A binder to this site on a STAS domain-containing protein from Geodermatophilus faced a mixed chemical problem. The surface combines helix, strand and loop, and places hydrophobic side chains beside charged ones and backbone groups that need hydrogen-bond partners when buried. Every statement on binding below derives from a prediction of the interface, with structures and outcomes alike computed rather than measured.

Target sequence: MSQGTADTTTSGDPWTGADTRPQAPSFTATLDQVHGVVRTRGHLDALAADLLSGSIVALQRQGHRELTVQLRPLATIDADARRLLTDLAGRLAVDGVRLTFE

Starting nanobody (VHH) sequence: EVQLVESGGGLVKPGGSLRLSCAASGFTFVLYAMAWFRQAPGKEREFVSAINGEGSTNYADSVKGRFTISRDNAKNSLYLQMNSLRAEDTAVYYCAAQAGYGIPISASAYTVWGQGTLVTVSS

Here is the predicted structure of the unmutated complex.
Amino acid sequence: MSQGTADTTTSGDPWTGADTRPQAPSFTATLDQVHGVVRTRGHLDALAADLLSGSIVALQRQGHRELTVQLRPLATIDADARRLLTDLAGRLAVDGVRLTFE
Amino acid sequence: EVQLVESGGGLVKPGGSLRLSCAASGFTFVLYAMAWFRQAPGKEREFVSAINGEGSTNYADSVKGRFTISRDNAKNSLYLQMNSLRAEDTAVYYCAAQAGYGIPISASAYTVWGQGTLVTVSS
């Protein structure tokens, strides 16, 4: 099986010099396991929403019945991310877990 | 602080119109389904209309064709345009919110509530 060495650099490899990477917002989440809070920073695309969902589920598994996600004011959220997070909120409500998006 | 504040209620004659507003703060508005409920004196709170963050709507049969729910996600605001008002529309109108995609008709599904605005339809 031959591997084409297609140099399709979509990631912004810095050593190539010509690939000035667009400044895509990074996404970070910080868990407050004592209070059941996730504090986020950055743009919420589908990948970020998936990561955030994993963090929320981790807090649920620790027995939290009220969970808060602190989204920054004016945080941007893609449509796919909105659907993923609202679906999760609905599933948690069926399990008796209240999810709040601040 | 999570908050919903209604406005726009008042006294109007039958056949008239009113537009209610609800200002939301302290939560990520687009991730919430928003609803209007109303409560007449001595009666249970009843569903009027709901709209989710993507614009899907539901209306009680009693208001369908006369009331229009809308939202402005940039302004964190919910609206209810009420046309062809009747005496039986007299009630305190409440804004409510719940995180999620669904637009349930049960008041118990909604977790954030405003204080209400009075609408009186009387000659």

Residues are numbered sequentially along each chain, without an antibody scheme. In the starting model, the binder's CDR1 lay against target L71, R82, T86, F101 and E102, CDR2 reached target R83, and CDR3 met target R83, T86, R98 and F101.

## Variant 1: Y32->N

Predicted affinity after Y32->N stood far below that of the starting design. Binder Y32, in CDR1, had rested against target F101 and hydrogen-bonded to its backbone, whereas the variant could not be placed reliably. Asparagine was probably too short to supply either interaction.

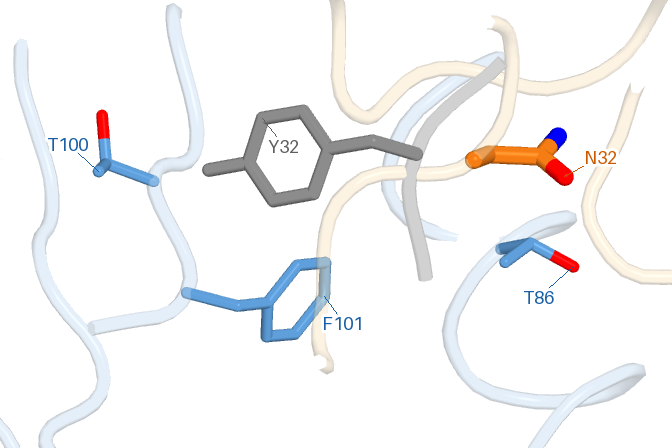
Y32->N is overlaid on the earlier pose, with the old side chain gray, the new one orange and target T86, T100 and F101 blue. Each close-up shows one of several predicted models, with close polar atoms joined by dashes; the text follows the consensus of the predictions, so the two can differ.

## Variant 2: E54->D and G102->A

For predicted binding, E54->D with G102->A was beneficial. In CDR2, binder E54 had formed a salt bridge with target R83, and the shorter D54 paired with both R82 and R83. Binder position 102, in CDR3, made no stable contact before or after. The added charge pairing may explain the gain, but neither substitution was tested alone. Both were carried forward.

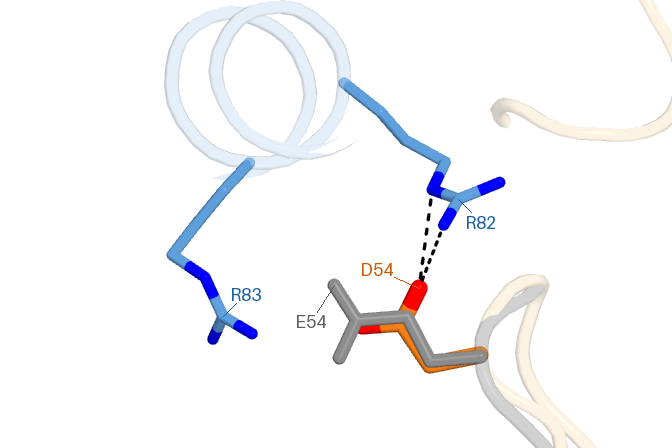
E54->D is shown with target R82 and R83.

## Variant 3: Y32->Q

Y32->Q was predicted to leave the nanobody far less able to bind than the best design so far. No dependable pose remained. Glutamine reaches further than asparagine and can hydrogen-bond, but presumably could not replace the ring that had lain against target F101.

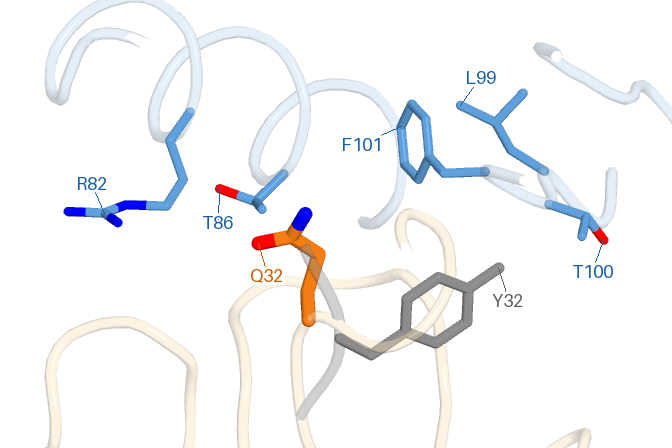
Y32->Q is overlaid on the earlier pose beside target R82, T86, L99, T100 and F101.

## Variant 4: G100->Y

The G100->Y variant was modelled as a much weaker binder than the best design so far. Binder G100, in CDR3, had only grazed target helix residues T86 and A89, and with tyrosine the binding mode became uncertain. The helix may have left too little room for a ring, or the loop may have needed glycine's flexibility.

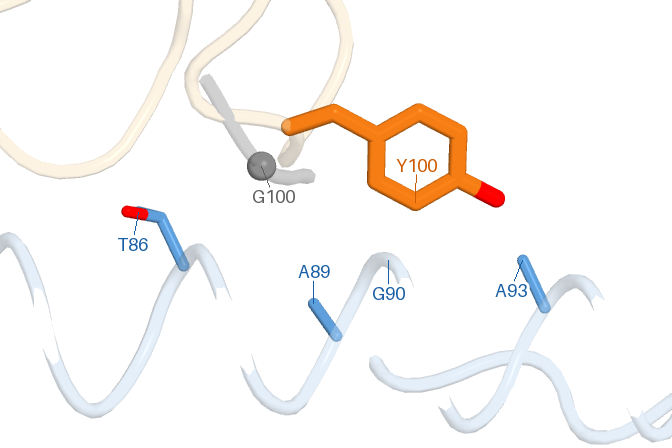
G100->Y is shown with target T86, A89, G90 and A93.

## Variant 5: V30->D

V30->D was computed to be affinity-reducing. Binder V30, in CDR1, had packed against target R82, which D30 scarcely reached. Although aspartate is opposite in charge to arginine, no salt bridge appeared, suggesting that nonpolar packing was the more useful interaction here.

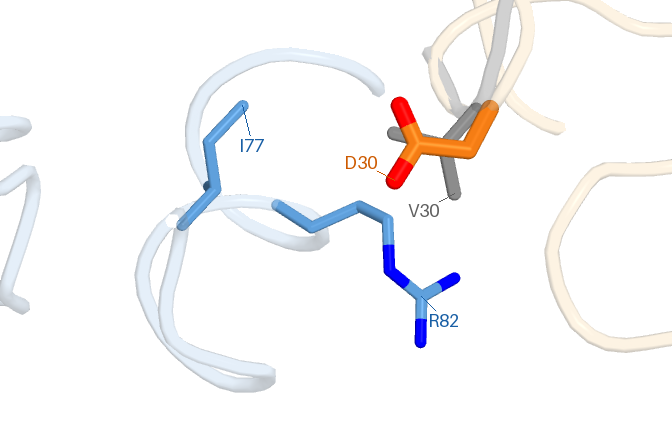
V30->D is shown with target I77 and R82.

## Variant 6: V30->F

Upon V30->F, the complex was predicted to form far less readily. Binder F30 kept the contact with target R82 and added L74 and I77, but neighbouring binder L31 lost its packing against target I77. The ring may have crowded CDR1, touching more of the target while fitting it less well.

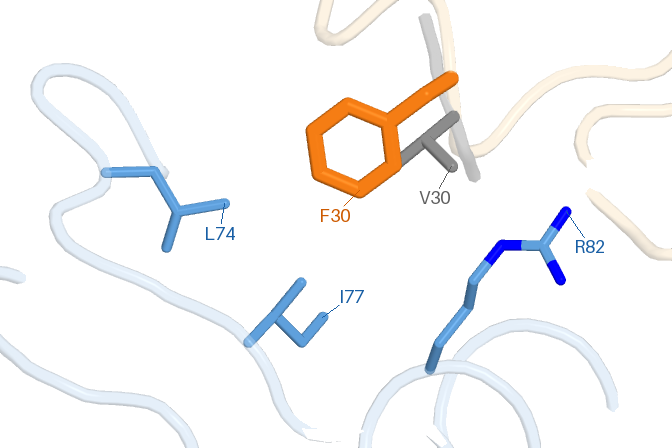
V30->F is shown with target L74, I77 and R82.

## Variant 7: Y32->V

Computed affinity after Y32->V fell far below that of the best design so far. The model no longer settled on a pose. Valine is hydrophobic, but it lacks a side-chain hydrogen-bonding group and was probably too small to cover target F101 as tyrosine had.

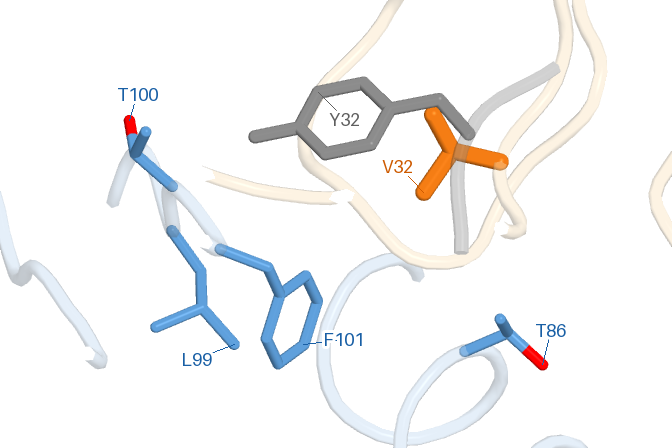
Y32->V is overlaid on the earlier pose beside target T86, L99, T100 and F101.

## Variant 8: Y32->F

For modelled binding, Y32->F was very harmful. Phenylalanine kept the ring and removed only the hydroxyl, yet the nanobody could not be positioned with confidence. This suggested that aromatic packing alone was insufficient, and that tyrosine's hydrogen bond to the backbone of target F101 mattered.

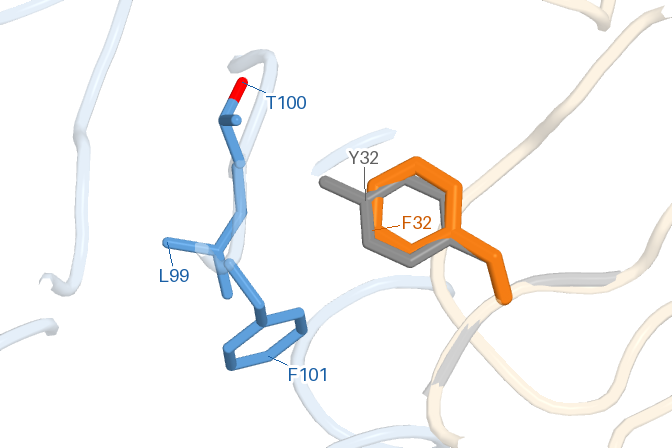
Y32->F is overlaid on the earlier pose beside target L99, T100 and F101.

## Variant 9: Y32->R

Y32->R was expected to leave the nanobody much less able to bind. No reliable complex emerged. Arginine offers length and hydrogen-bond donors, but its flexible, charged side chain apparently could not stand in for a rigid phenol against target F101.

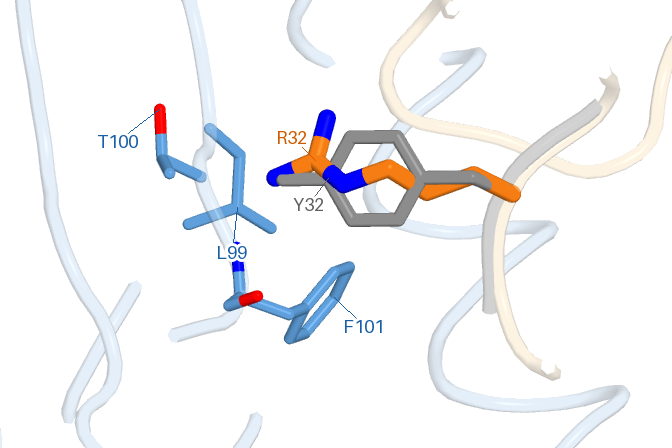
Y32->R is overlaid on the earlier pose beside target L99, T100 and F101.

## Variant 10: Q98->V

The Q98->V variant was predicted to be a stronger binder than the best design so far. Binder Q98, in CDR3, had brushed target A93, whereas V98 had no persistent target contact. Binder Y101 also ceased to pack against target T86. These contacts did not explain the gain. Q98->V was retained alongside E54->D and G102->A.

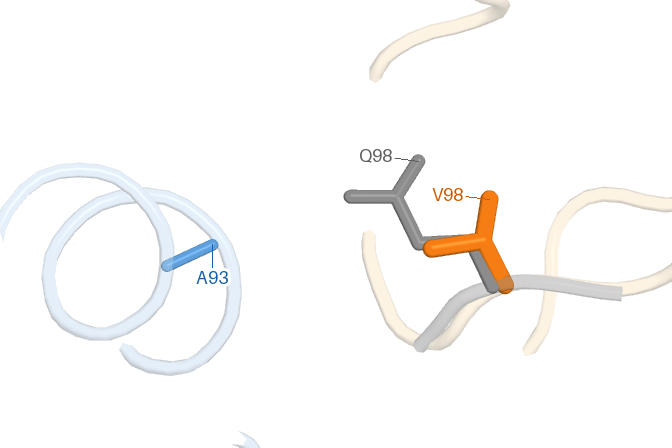
Q98->V is shown with target A93.

## Variant 11: T28->N and Y101->F

T28->N with Y101->F was computed to be strongly affinity-reducing. Binder T28, in CDR1, had packed against target L71 and F101, shared a backbone-to-backbone hydrogen bond with F101, and hydrogen-bonded to the backbone of target E102. Binder Y101, in CDR3, had leaned on target R83. The variant lacked a credible pose, and the loss could have arisen at either position.

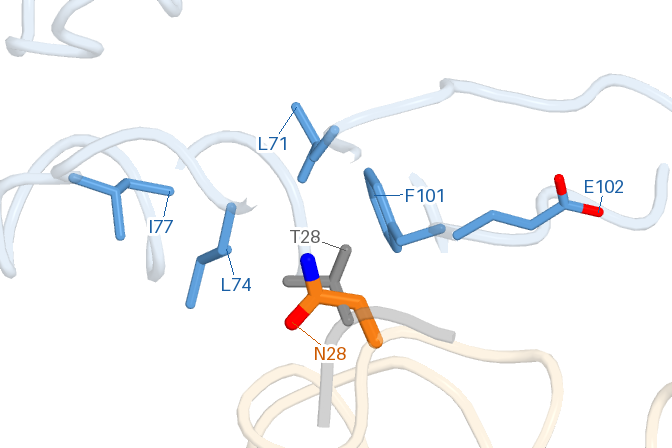
T28->N is shown with target L71, L74, I77, F101 and E102.

## Variant 12: F27->N and T111->D

Upon F27->N and T111->D, the complex was expected to form much less readily, and its geometry was unresolved. Binder F27, in CDR1, had made only glancing contact with target F101 and E102, while binder T111, in CDR3, had packed against target R98. Removing the ring may have unsettled CDR1, or aspartate may have replaced threonine's packing poorly despite its complementary charge. The two effects could not be separated.

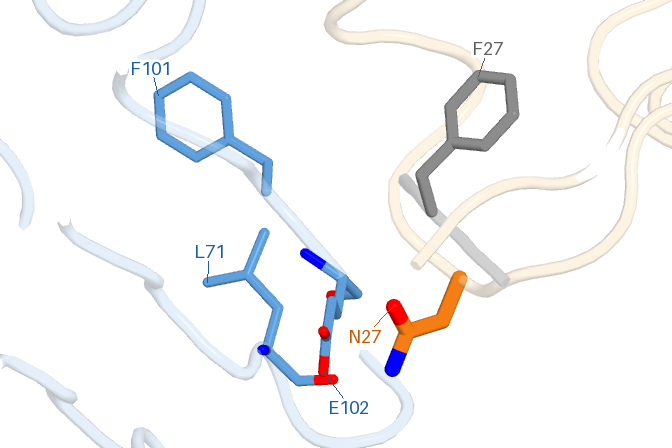
F27->N is overlaid on the earlier pose beside target L71, F101 and E102.

## Variant 13: G26->P and T28->V

Modelled affinity after G26->P and T28->V lay far below that of the best design so far. Binder position 26, in CDR1, traded a faint contact with target E102 for one with R72. Binder V28 packed against target L71, F101 and E102 and kept the backbone pairing with F101, but lost the hydrogen bond to E102. Because valine resembles threonine in shape, the missing hydroxyl was a plausible cause, although proline could also have strained the loop.

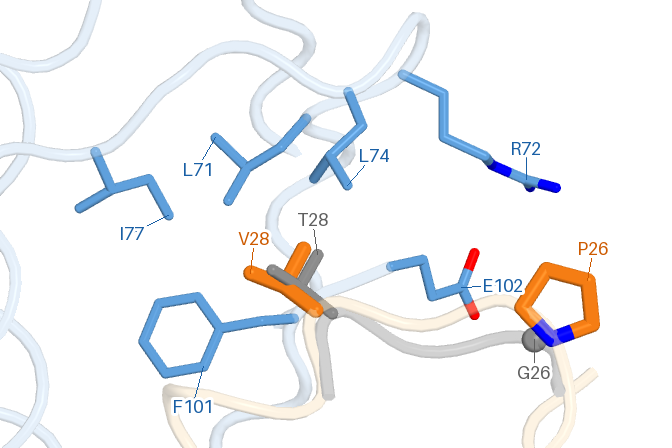
T28->V and G26->P are shown with target L71, R72, L74, I77, F101 and E102.

## Variant 14: V30->F

For predicted binding, V30->F, now in the design carrying Q98->V, was again very harmful. Binder F30 lay against target I77 and R82, where valine had met R82. The extra contact brought no benefit, consistent with a position better suited to a compact side chain.

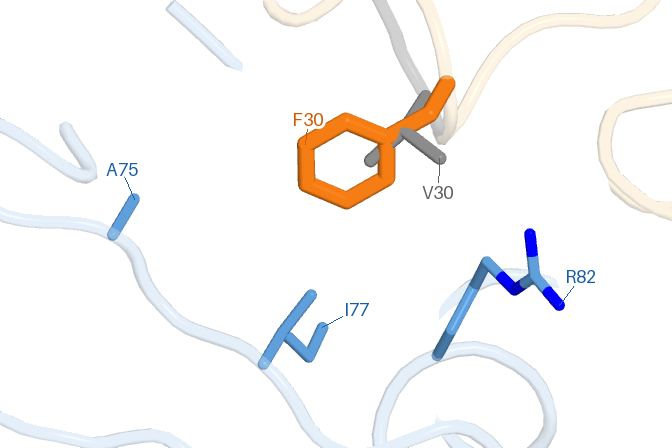
V30->F is shown with target A75, I77 and R82.

## Variant 15: G26->R and G100->L

G26->R with G100->L was predicted to leave the nanobody less able to bind. Binder R26 skimmed target F101 as well as E102, and binder L100 lightly touched target T86 and G90 in place of T86 and A89. Neither larger side chain gained a firm contact, and losing either glycine may have disfavored its loop's bound shape.

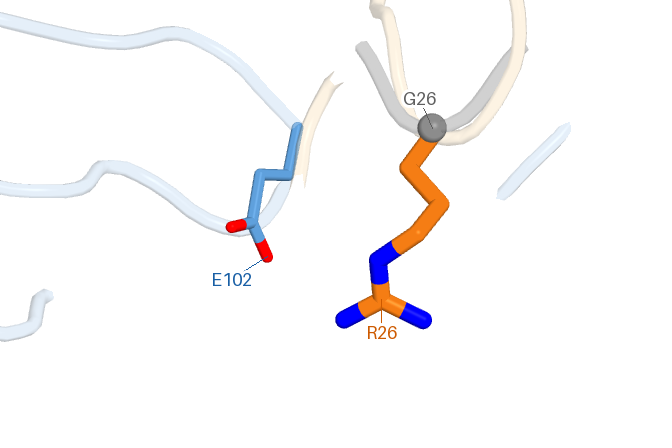
G26->R is shown with target E102.

## Variant 16: T28->I and A99->G

The variant with T28->I and A99->G was computed to be a far weaker binder than the best design so far. It had no well-defined placement. Isoleucine removed the hydroxyl of binder T28, while glycine removed the methyl group of binder A99, a CDR3 residue that had packed against target F101. Either change could have loosened the fit around that phenylalanine.

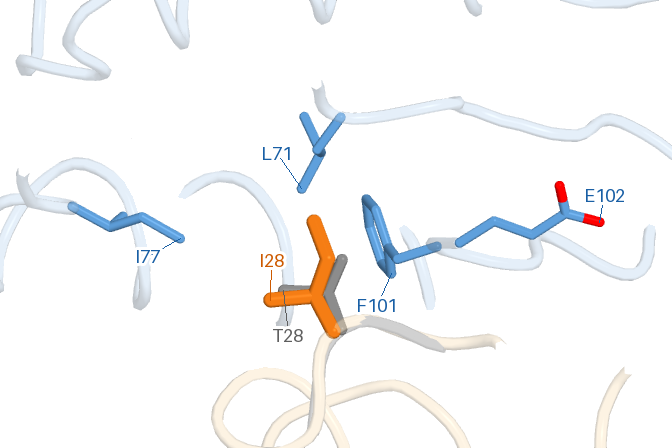
T28->I is overlaid on the earlier pose beside target L71, I77, F101 and E102.

## Variant 17: A33->V

A33->V was predicted to be affinity-enhancing and was kept. Neither alanine nor valine at this binder CDR1 position contacted the target consistently, so the contacts offered no explanation. An indirect effect on the adjacent binder Y32 was possible but untested.

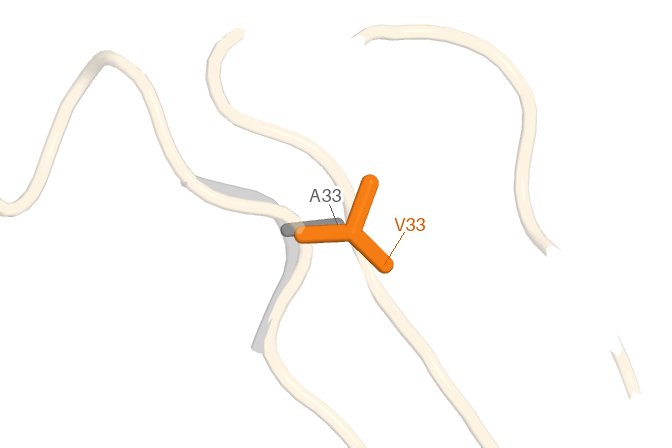
A33->V is shown with no target residue close enough to be drawn.

## Final design and preferences of the site

The best design overall carried A33->V, E54->D, Q98->V and G102->A. Its predicted binding was far better than that of the start, and its interface was modelled with moderate confidence.

Final sequence: EVQLVESGGGLVKPGGSLRLSCAASGFTFVLYVMAWFRQAPGKEREFVSAINGDGSTNYADSVKGRFTISRDNAKNSLYLQMNSLRAEDTAVYYCAAVAGYAIPISASAYTVWGQGTLVTVSS

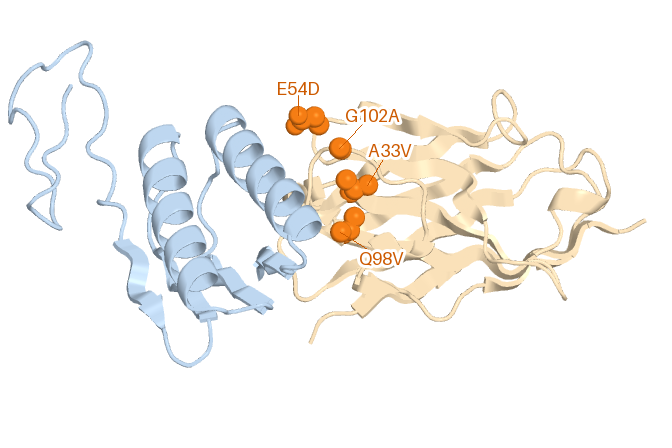
The whole final complex is shown with the target pale blue, the binder pale orange and the side chains that differ from the start as orange spheres.

The predictions favored an interface centred on target F101, with packing around it and hydrogen bonds to its strand. Binder position 32 called for tyrosine, apparently for both ring and hydroxyl, since all five replacements fared far worse. Threonine at binder position 28 likewise combined packing with hydrogen bonding, and binder A99 added contact with F101, although these two were changed only in double substitutions.

Along the target helix, the predictions favored a compact hydrophobic valine at binder position 30 against target R82, with binder L31 lying on target R82, T86 and F101. An acidic residue at binder position 54 supplied a salt bridge, in the final model to target R82 alone. Binder Y101 and T111 packed against target R83 and R98, respectively, though their individual importance was not isolated. Valines at binder positions 33 and 98 helped without stable target contact. The predictions argued against replacing binder Y32, placing aspartate or a large ring at binder position 30, and adding bulk at binder G100.